# Mutations in a nanobody designed against Cmr5

The target is the CRISPR type III-B/RAMP module-associated protein Cmr5 from Candidatus Bathyarchaeota archaeon.

Target sequence: MEALNYPKILVEKFYRLAFNRNFAEAERLLGRIKNRLPKGDWGKGFLAALEGVLAACRTRDDKYVFVNKLPNDKKQLLKAAKDFRLRKESQVSSDFDKGFFTAWEYLAKIMAEGKVKRPS

Starting nanobody, numbered sequentially along the chain: EVQLQESGGGLVQAGGSLRLSCAASGSISSTSNMGWYRQAPGKQREVVAVITFTGTINYVDSVKGRFTISRDNAKNTVYLQMNSLKPEDTAVYYCNVRDPFDPDYDEWGKGTLVTVSS

Co-folded model of the target and the binder:
Amino acid sequence: MEALNYPKILVEKFYRLAFNRNFAEAERLLGRIKNRLPKGDWGKGFLAALEGVLAACRTRDDKYVFVNKLPNDKKQLLKAAKDFRLRKESQVSSDFDKGFFTAWEYLAKIMAEGKVKRPS
Amino acid sequence: EVQLQESGGGLVQAGGSLRLSCAASGSISSTSNMGWYRQAPGKQREVVAVITFTGTINYVDSVKGRFTISRDNAKNTVYLQMNSLKPEDTAVYYCNVRDPFDPDYDEWGKGTLVTVSS
């Protein structure tokens, strides 16, 4: 298993800003994160997942509120992180898929650690 | 459970075009990614194109500029427009719908054969 380099501290801050509805700052930080992601499809997939989180947090309607699909306790969050990891490591997963699921795996992990709290 | 059915495959000369369709038997999860994969004889199944549930699209390099993925959410259908086909595009093409938030929601179609003759 090989972890690709991404700016974990900036990504954690991005998730916190987005969940706290500080969208202007989150969007500016997303631009800085983009510049530090690996080039190619992995980075594009990772970025697509972050952009999806930001878009979903902006929506007051529950139409695209995937945050309600995220578990709300530590054990279930760790299980979700494992599920994301298994899917990114699937033999049919592209580099785009691997980046995409890595961003979601990381979110589930930092939520389980209490570093980012699900919006109420 | 959602069942996927591909159509539109067939025999075509190099340089030609085909349009693949993948119809779902019922509603697709609003958080599902959709994609096209292909498997040539003796090779592993590989990604061709993915469209995420937020609308971001990605293609494998060998098909960029030639293939276009799209979806019609109202019809629960995903499409692959294939132009400028080459013999190396010959494969069975599979549709996939995958919900990141539900590991049991990972559905594959039965496949449709595309043969590109020189």
């Amino acid at each position: 298993m090989e972890a690709l380099n991404y700016p974990k501290i900036l990504v954690e801050k991005f998730y916190r800003l987005a969940f706290n509805r500080n969208f202007a700052e989150a969007e500016r930080l997303l631009g800085r994160i983009k510049n530090r992601l690996p080039k190619g499809d992995w980075g594009k997939g990772f970025l697509a997942a972050l952009e999806g989180v930001l878009a979903a947090c902006r929506t007051r309607d529950d139409k695209y509120v995937f945050v309600n699909k995220l578990p709300n306790d530590k054990k279930q969050l760790l299980k979700a992180a494992k599920d994301f990891r298994l899917r990114k490591e699937s033999q049919v997963s592209s580099d785009f898929d691997k980046g995409f699921f890595t961003a979601w795996e990381y979110l589930a992990k930092i939520m389980a650690e209490g570093k980012v709290k699900r919006p109420s | 459970e959602v069942q996927l059915q591909e159509s539109g495959g067939g025999l075509v000369q190099a340089g030609g075009s085909l349009r693949l369709s993948c119809a779902a038997s019922g509603s697709i999860s609003s958080t599902s990614n959709m994609g096209w994969y292909r498997q040539a004889p003796g090779k592993q199944r590989e990604v061709v194109a993915v469209i995420t549930f937020t609308g971001t699209i990605n293609y494998v390099d060998s098909v960029k500029g030639r293939f276009t993925i799209s979806r019609d959410n109202a019809k629960n259908t995903v499409y692959l427009q294939m132009n400028s086909l080459k013999p190396e595009d010959t494969a069975v093409y599979y549709c996939n719908v995958r919900d990141p938030f539900d590991p049991d929601y990972d559905e594959w179609g039965k496949g449709t054969l595309v043969t590109v003759s020189s």

All structures and binding outcomes here come from computation, not from experiment.

## CDR2 and CDR3 against the target helices

The first variant has glutamate in place of binder Asn58, a CDR2 residue that rests on target Phe96. Predicted binding is diminished, and the starting nanobody remains the working design. The variant has no reliable pose, but the added negative charge may be unwelcome near target Asp41.

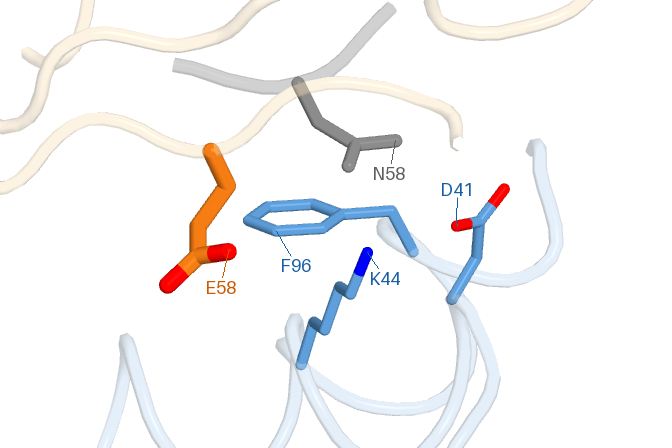
Glutamate (orange) in place of binder Asn58 (gray), with target Asp41, Lys44 and Phe96 (blue). Here and below, any dashes link polar atoms that lie close in one sampled model; some don't hold up in repeat predictions, and the text doesn't count them.

Tyrosine in place of binder Phe101 alters a CDR3 ring that lies among target Phe66, Lys69, Leu70, Phe84 and Trp104. The mutation is expected to weaken binding greatly. No dependable bound arrangement emerges; this largely nonpolar patch probably accommodates a hydroxyl poorly.

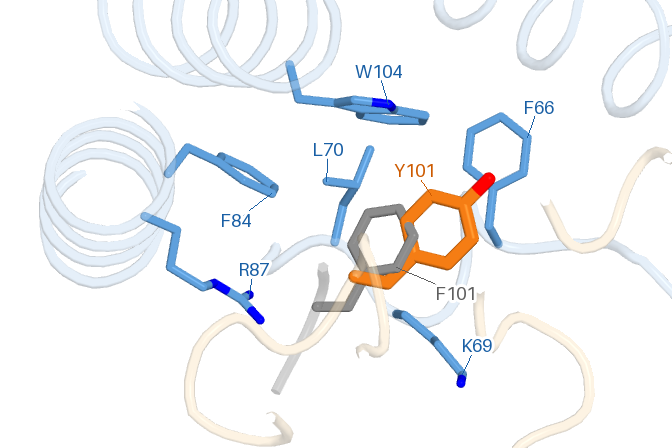
Tyrosine in place of binder Phe101, overlaid on the earlier pose near target Phe66, Lys69 and Trp104.

Binder Pro103 only grazes target Asp83 and Arg87. With serine in its place, the binder roughly matches the working design in predicted binding, and proline stays. Serine touches and hydrogen-bonds to target Asp83, while binder Pro100 loses its backbone hydrogen bond to target Arg87, so gain and loss may cancel.

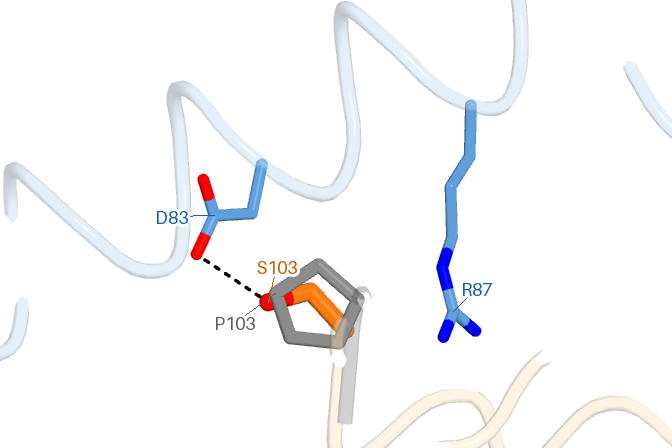
Serine in place of binder Pro103, with target Asp83 and Arg87.

Tyrosine in place of binder Val50 enlarges a CDR2 residue that has no consistent contact with the target. The modelled grip loosens sharply. The variant cannot be placed with confidence, and one possibility is that the ring crowds the space near target Asp97.

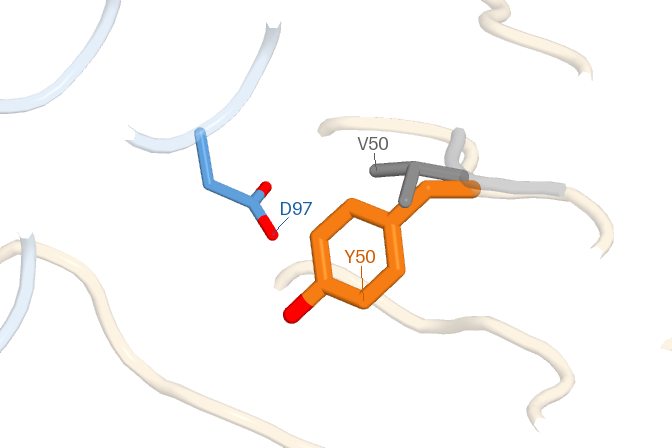
Tyrosine in place of binder Val50, overlaid on the earlier pose near target Asp97.

Next, arginine in place of binder Pro100 is examined. The proline lies against target Phe100 and Phe101 and makes a backbone hydrogen bond to target Arg87. Computed binding is greatly diminished. The pose is uncertain, but a long, charged side chain is probably costly to bury among aromatic rings.

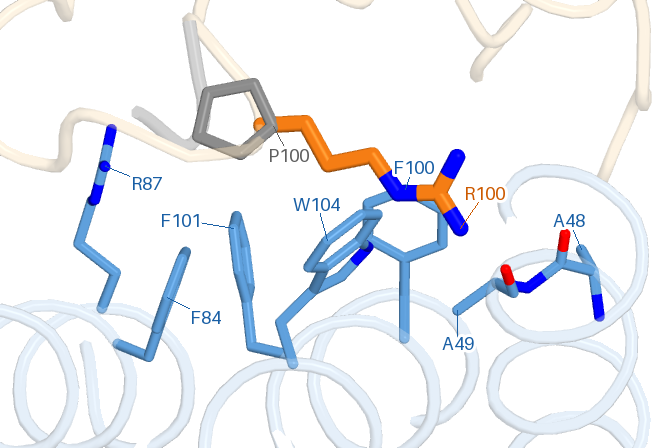
Arginine in place of binder Pro100, overlaid on the earlier pose near target Arg87, Phe100, Phe101 and Trp104.

Three binder mutations come together: glutamate in place of Asp99, aspartate in place of Pro100 and valine in place of Phe101. Asp99 forms a salt bridge with target Lys69 and a backbone hydrogen bond to target Arg87, while the other two cover the target's aromatic residues. The combination is expected to weaken binding. It yields no reliable pose. Buried charge and a missing ring are plausible causes, though their effects cannot be separated.

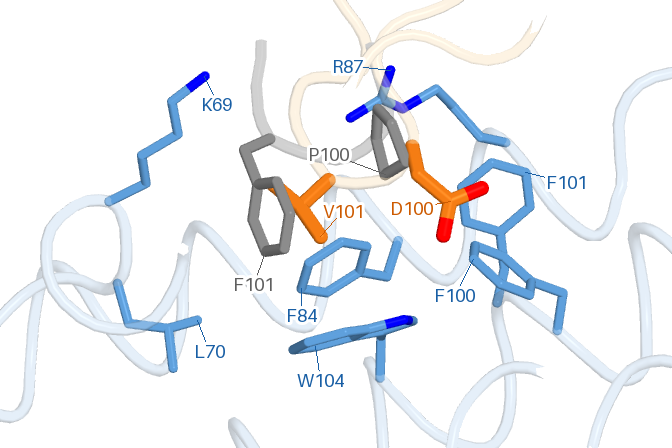
Aspartate and valine in place of binder Pro100 and Phe101, overlaid on the earlier pose near target Phe84, Phe100 and Trp104.

Arginine in place of binder Asn58 puts a positive charge at the contact with target Phe96. This binder is predicted to underperform the working design, and its placement is unresolved. Since both charges fare poorly, the site may prefer a short, neutral side chain.

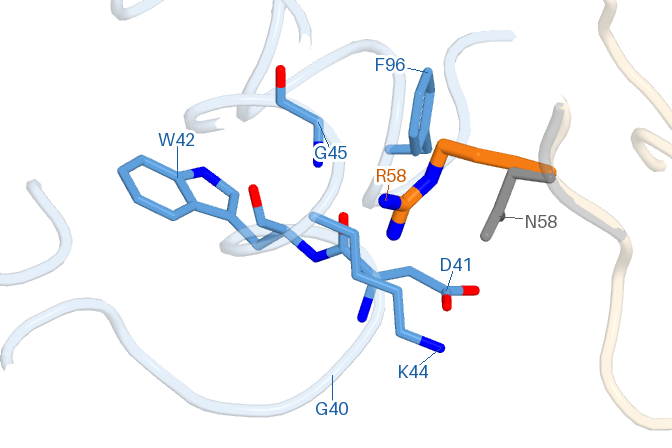
Arginine in place of binder Asn58, overlaid on the earlier pose near target Asp41, Lys44 and Phe96.

Isoleucine in place of binder Thr56 changes a residue that touches target Ala48. The modelled grip neither tightens nor loosens appreciably, so the starting sequence still stands. Isoleucine touches target Ala48 and Glu51. Elsewhere, target Arg87 loses a backbone hydrogen bond with binder Asp102 and sits near the like charge of binder Arg98, perhaps offsetting the added packing.

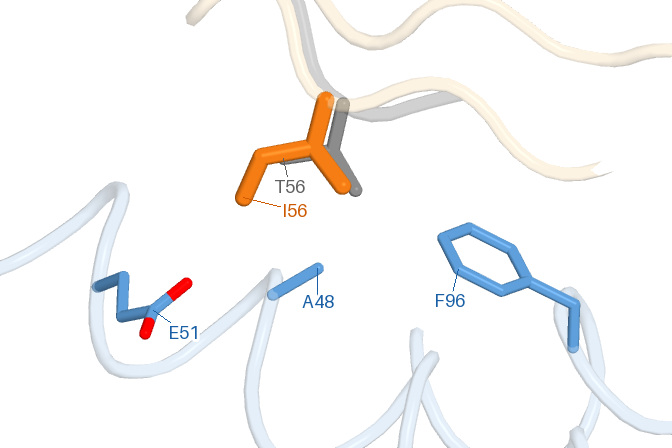
Isoleucine in place of binder Thr56, with target Ala48, Glu51 and Phe96.

## Target Arg87 and the aromatic surface

The next variant carries alanine in place of binder Tyr59, leucine in place of Arg98 and leucine in place of Pro103. Tyr59 brushes target Asp41, Arg98 forms a salt bridge with target Asp97 and leans on target Phe101, and Pro103 grazes target Asp83 and Arg87. Predicted binding is enhanced, and all three mutations enter the working design.

Ala59 still only brushes the target, whereas Leu98 lies against target Arg87 and Phe101, and Leu103 meets target Ala80 and Phe84 and makes a backbone hydrogen bond to Arg87. The pose shifts: binder Lys64 gains a salt bridge with target Asp41, and binder Asp99 and Pro100 lose their backbone bonds to target Arg87. Nonpolar packing may outweigh the lost polar contacts, but no single mutation can be credited.

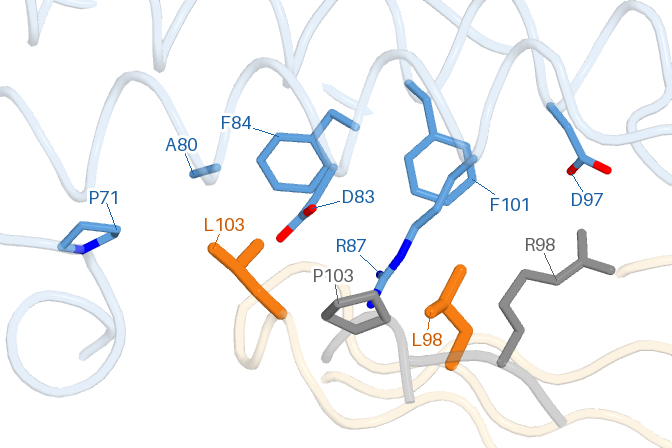
Leucines in place of binder Arg98 and Pro103, with target Ala80, Phe84, Arg87, Asp97 and Phe101.

Binder Phe53 now rests on target Gly52. Tryptophan in its place is expected to leave binding about as it is, and is not carried forward. The larger ring also reaches target Ala55, Ala56 and Tyr64, so the contacts alone do not explain the lack of gain.

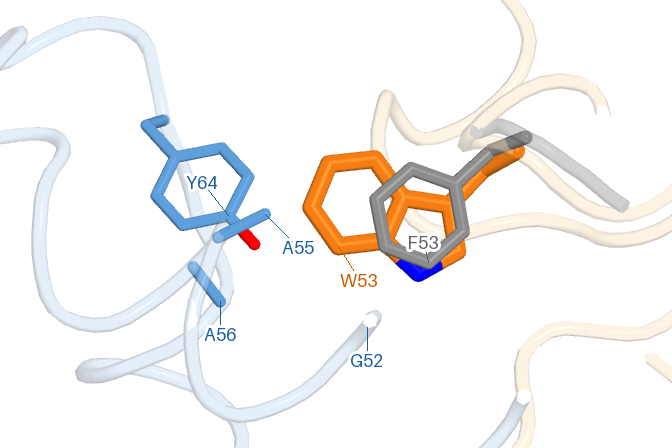
Tryptophan in place of binder Phe53, with target Gly52, Ala55, Ala56 and Tyr64.

Glutamine in place of binder Leu98 brings a polar group to the contact with target Arg87 and Phe101. This binder falls short of the working design in computed binding. Glutamine hydrogen-bonds to Arg87 but loses the leucine's packing, and binder Tyr37 and Arg45 leave target Val92. Nonpolar contact appears more valuable here than a hydrogen bond.

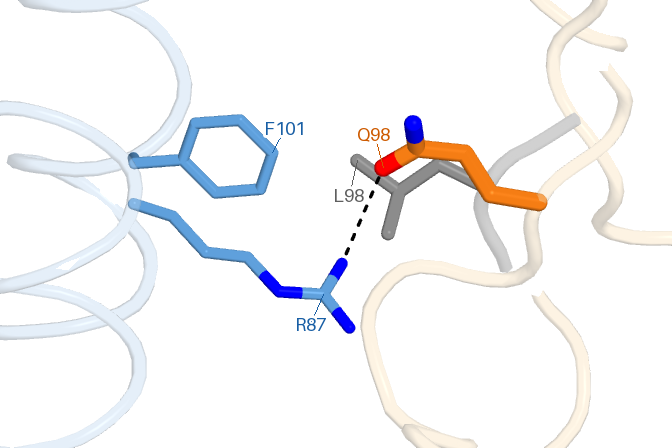
Glutamine in place of binder Leu98, with target Arg87 and Phe101.

Isoleucine in place of binder Pro100 changes a residue that now touches target Phe100 and Trp104. The modelled grip tightens greatly, and this variant becomes the working design. Isoleucine engages target Phe100, Phe101 and Trp104 together. The pose shifts again, bringing binder Asn33 and Thr52 onto target Phe100 and binder Thr31 against target Lys69, while binder Phe53 leaves target Gly52. A branched aliphatic side chain probably fills the space between the rings better, and removing proline may also let the loop adjust.

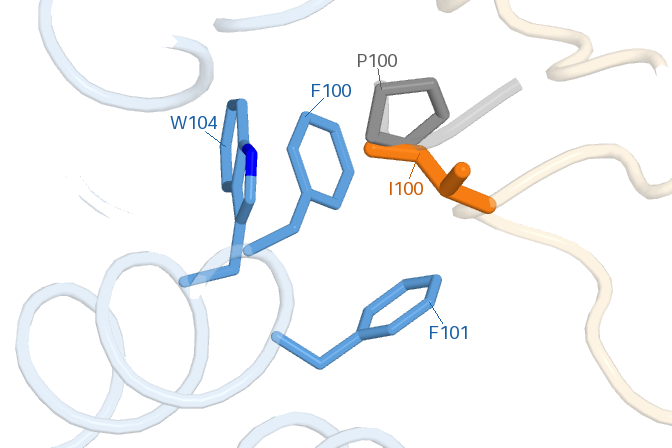
Isoleucine in place of binder Pro100, with target Phe100, Phe101 and Trp104.

Leucine in place of binder Phe53 is examined in this new pose, where the ring contacts target Phe66, Phe100 and Trp104. Predicted binding is diminished. Leucine retains only Phe66, and binder Thr54 loses target Gly52. The smaller side chain seems unable to span the aromatic surface.

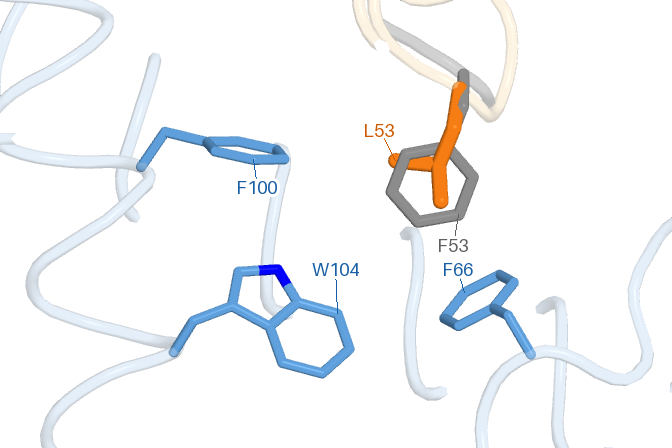
Leucine in place of binder Phe53, with target Phe66, Phe100 and Trp104.

Phenylalanine in place of binder Ile100 sets a ring where isoleucine meets target Phe100, Phe101 and Trp104. It is expected to weaken binding severely. The ring trades target Trp104 for Phe84, the pose moves, and the packing recently gained by binder Thr31, Asn33 and Thr52 disappears. Shape apparently matters here as well as hydrophobicity.

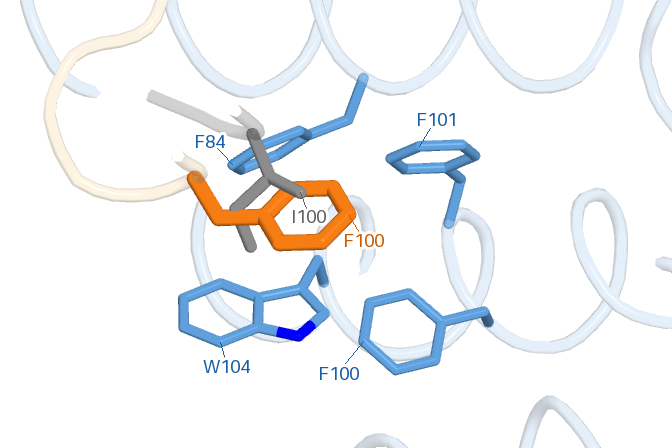
Phenylalanine in place of binder Ile100, with target Phe84, Phe100, Phe101 and Trp104.

Tryptophan in place of binder Phe53 returns, with the phenylalanine now against target Phe66, Phe100 and Trp104. This binder is predicted to outbind the working design and replaces it. Tryptophan lies on target Ala56, Phe66 and Trp104. The same mutation made little difference earlier, which suggests that the pose adopted with binder Ile100 offers the broad indole ring a better-matched surface.

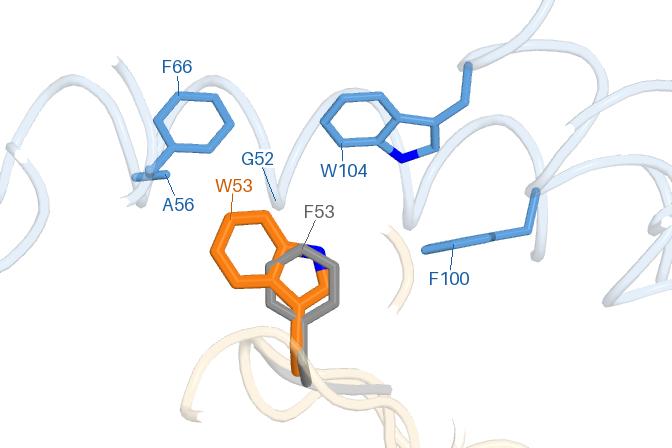
Tryptophan in place of binder Phe53, with target Ala56, Phe66, Phe100 and Trp104.

## Around target Lys69

Glutamate in place of binder Asp99 lengthens the side chain paired with target Lys69. The computed grip is essentially unchanged, and aspartate is retained. The salt bridge persists, although binder Trp108 loses touch with target Val92. The flexible lysine can probably accommodate either acid.

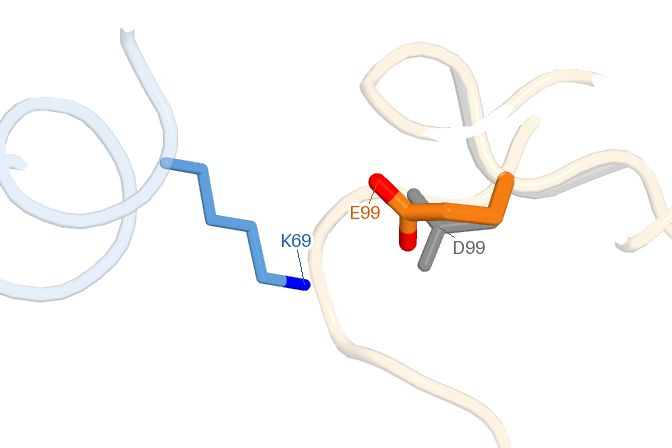
Glutamate in place of binder Asp99, with target Lys69.

Tyrosine in place of binder Phe101 is examined again, now with the ring against target Phe66, Lys69 and Trp104. Predicted binding is greatly diminished. Tyrosine keeps these partners and adds target Leu70, but binder Ser29 and Thr31 lose their hydrogen bonds to Lys69, and Thr31 moves its packing to target Phe66. Accommodating the hydroxyl may disturb the neighboring CDR1 contacts.

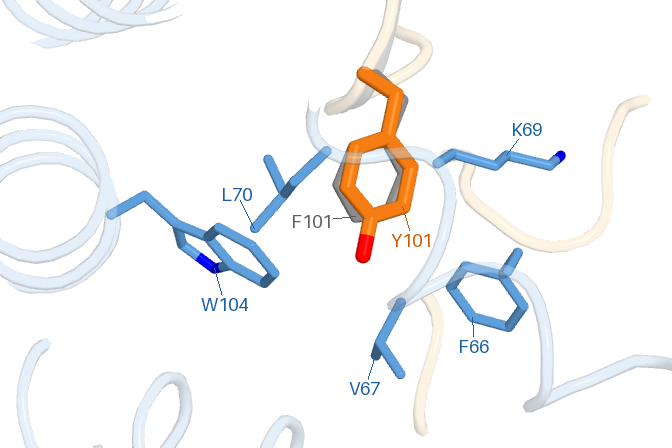
Tyrosine in place of binder Phe101, with target Phe66, Lys69, Leu70 and Trp104.

Another variant combines threonine in place of binder Ser30, aspartate in place of Asn58 and arginine in place of Phe101. Ser30 has no regular target partner, Asn58 hydrogen-bonds to target Asp41 and touches target Phe96, and Phe101 meets target Phe66, Lys69 and Trp104. The set is expected to weaken binding greatly, and it gives no trustworthy pose. An acid facing Asp41 and a charge on the aromatic patch could both contribute, but neither is isolated.

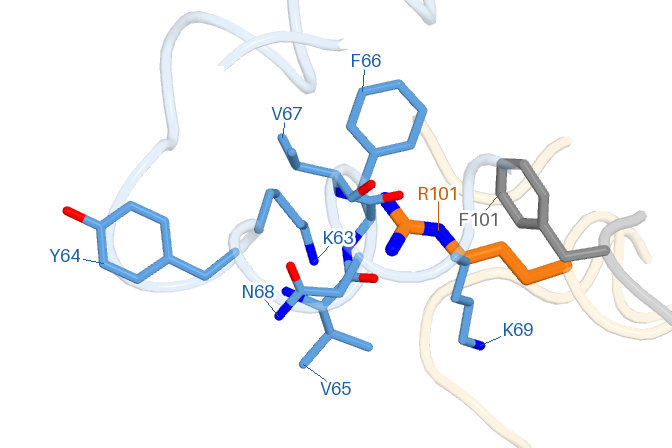
Arginine in place of binder Phe101, overlaid on the earlier pose near target Tyr64, Phe66 and Lys69.

Glutamate in place of binder Phe101 exchanges the ring against target Phe66, Lys69 and Trp104 for an acid. This binder is predicted to fall far below the working design. Its pose is uncertain, but any attraction to Lys69 seems insufficient to replace the aromatic packing.

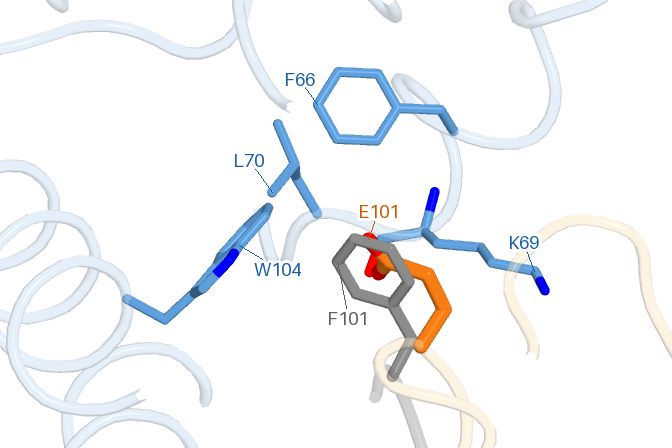
Glutamate in place of binder Phe101, overlaid on the earlier pose near target Phe66, Lys69, Leu70 and Trp104.

## The whole interface

The best design carries Trp53, Ala59, Leu98, Ile100 and Leu103. It is predicted to bind far better than the starting nanobody, with a confidently modelled interface.

Final sequence: EVQLQESGGGLVQAGGSLRLSCAASGSISSTSNMGWYRQAPGKQREVVAVITWTGTINAVDSVKGRFTISRDNAKNTVYLQMNSLKPEDTAVYYCNVLDIFDLDYDEWGKGTLVTVSS

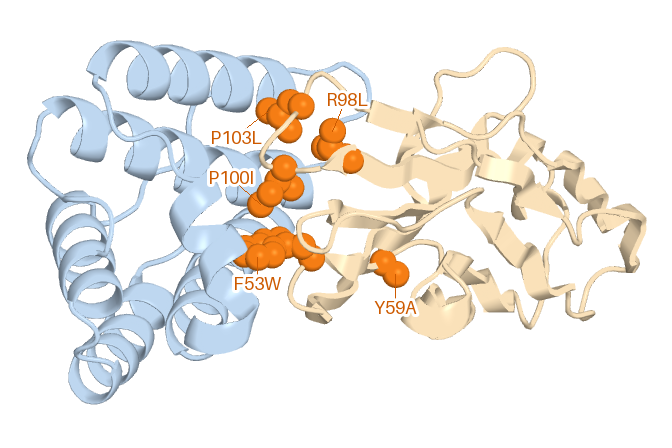
The final complex, with the target pale blue, the binder pale orange and the mutated side chains as orange spheres.

The predictions favor closely fitted nonpolar side chains over target Phe66, Phe100, Phe101 and Trp104. On the binder, this means branched isoleucine at 100, phenylalanine at 101 and a large aromatic residue at 53, where tryptophan leads once Ile100 is present. Leucines at 98 and 103 extend the packing toward target Arg87 and Phe84, although Leu103 and Ala59 are never assessed alone.

Around this core, the favored binder keeps an acid at 99 and hydroxyl-bearing Ser29 and Thr31 beside target Lys69, with neutral Asn58 between target Asp41 and Phe96. The predictions disfavor charge at binder positions 58, 100 and 101, tyrosine at 50 or 101, phenylalanine at 100, glutamine at 98 and leucine at 53. Added contacts alone do not ensure better predicted binding, particularly when neighboring interactions are lost.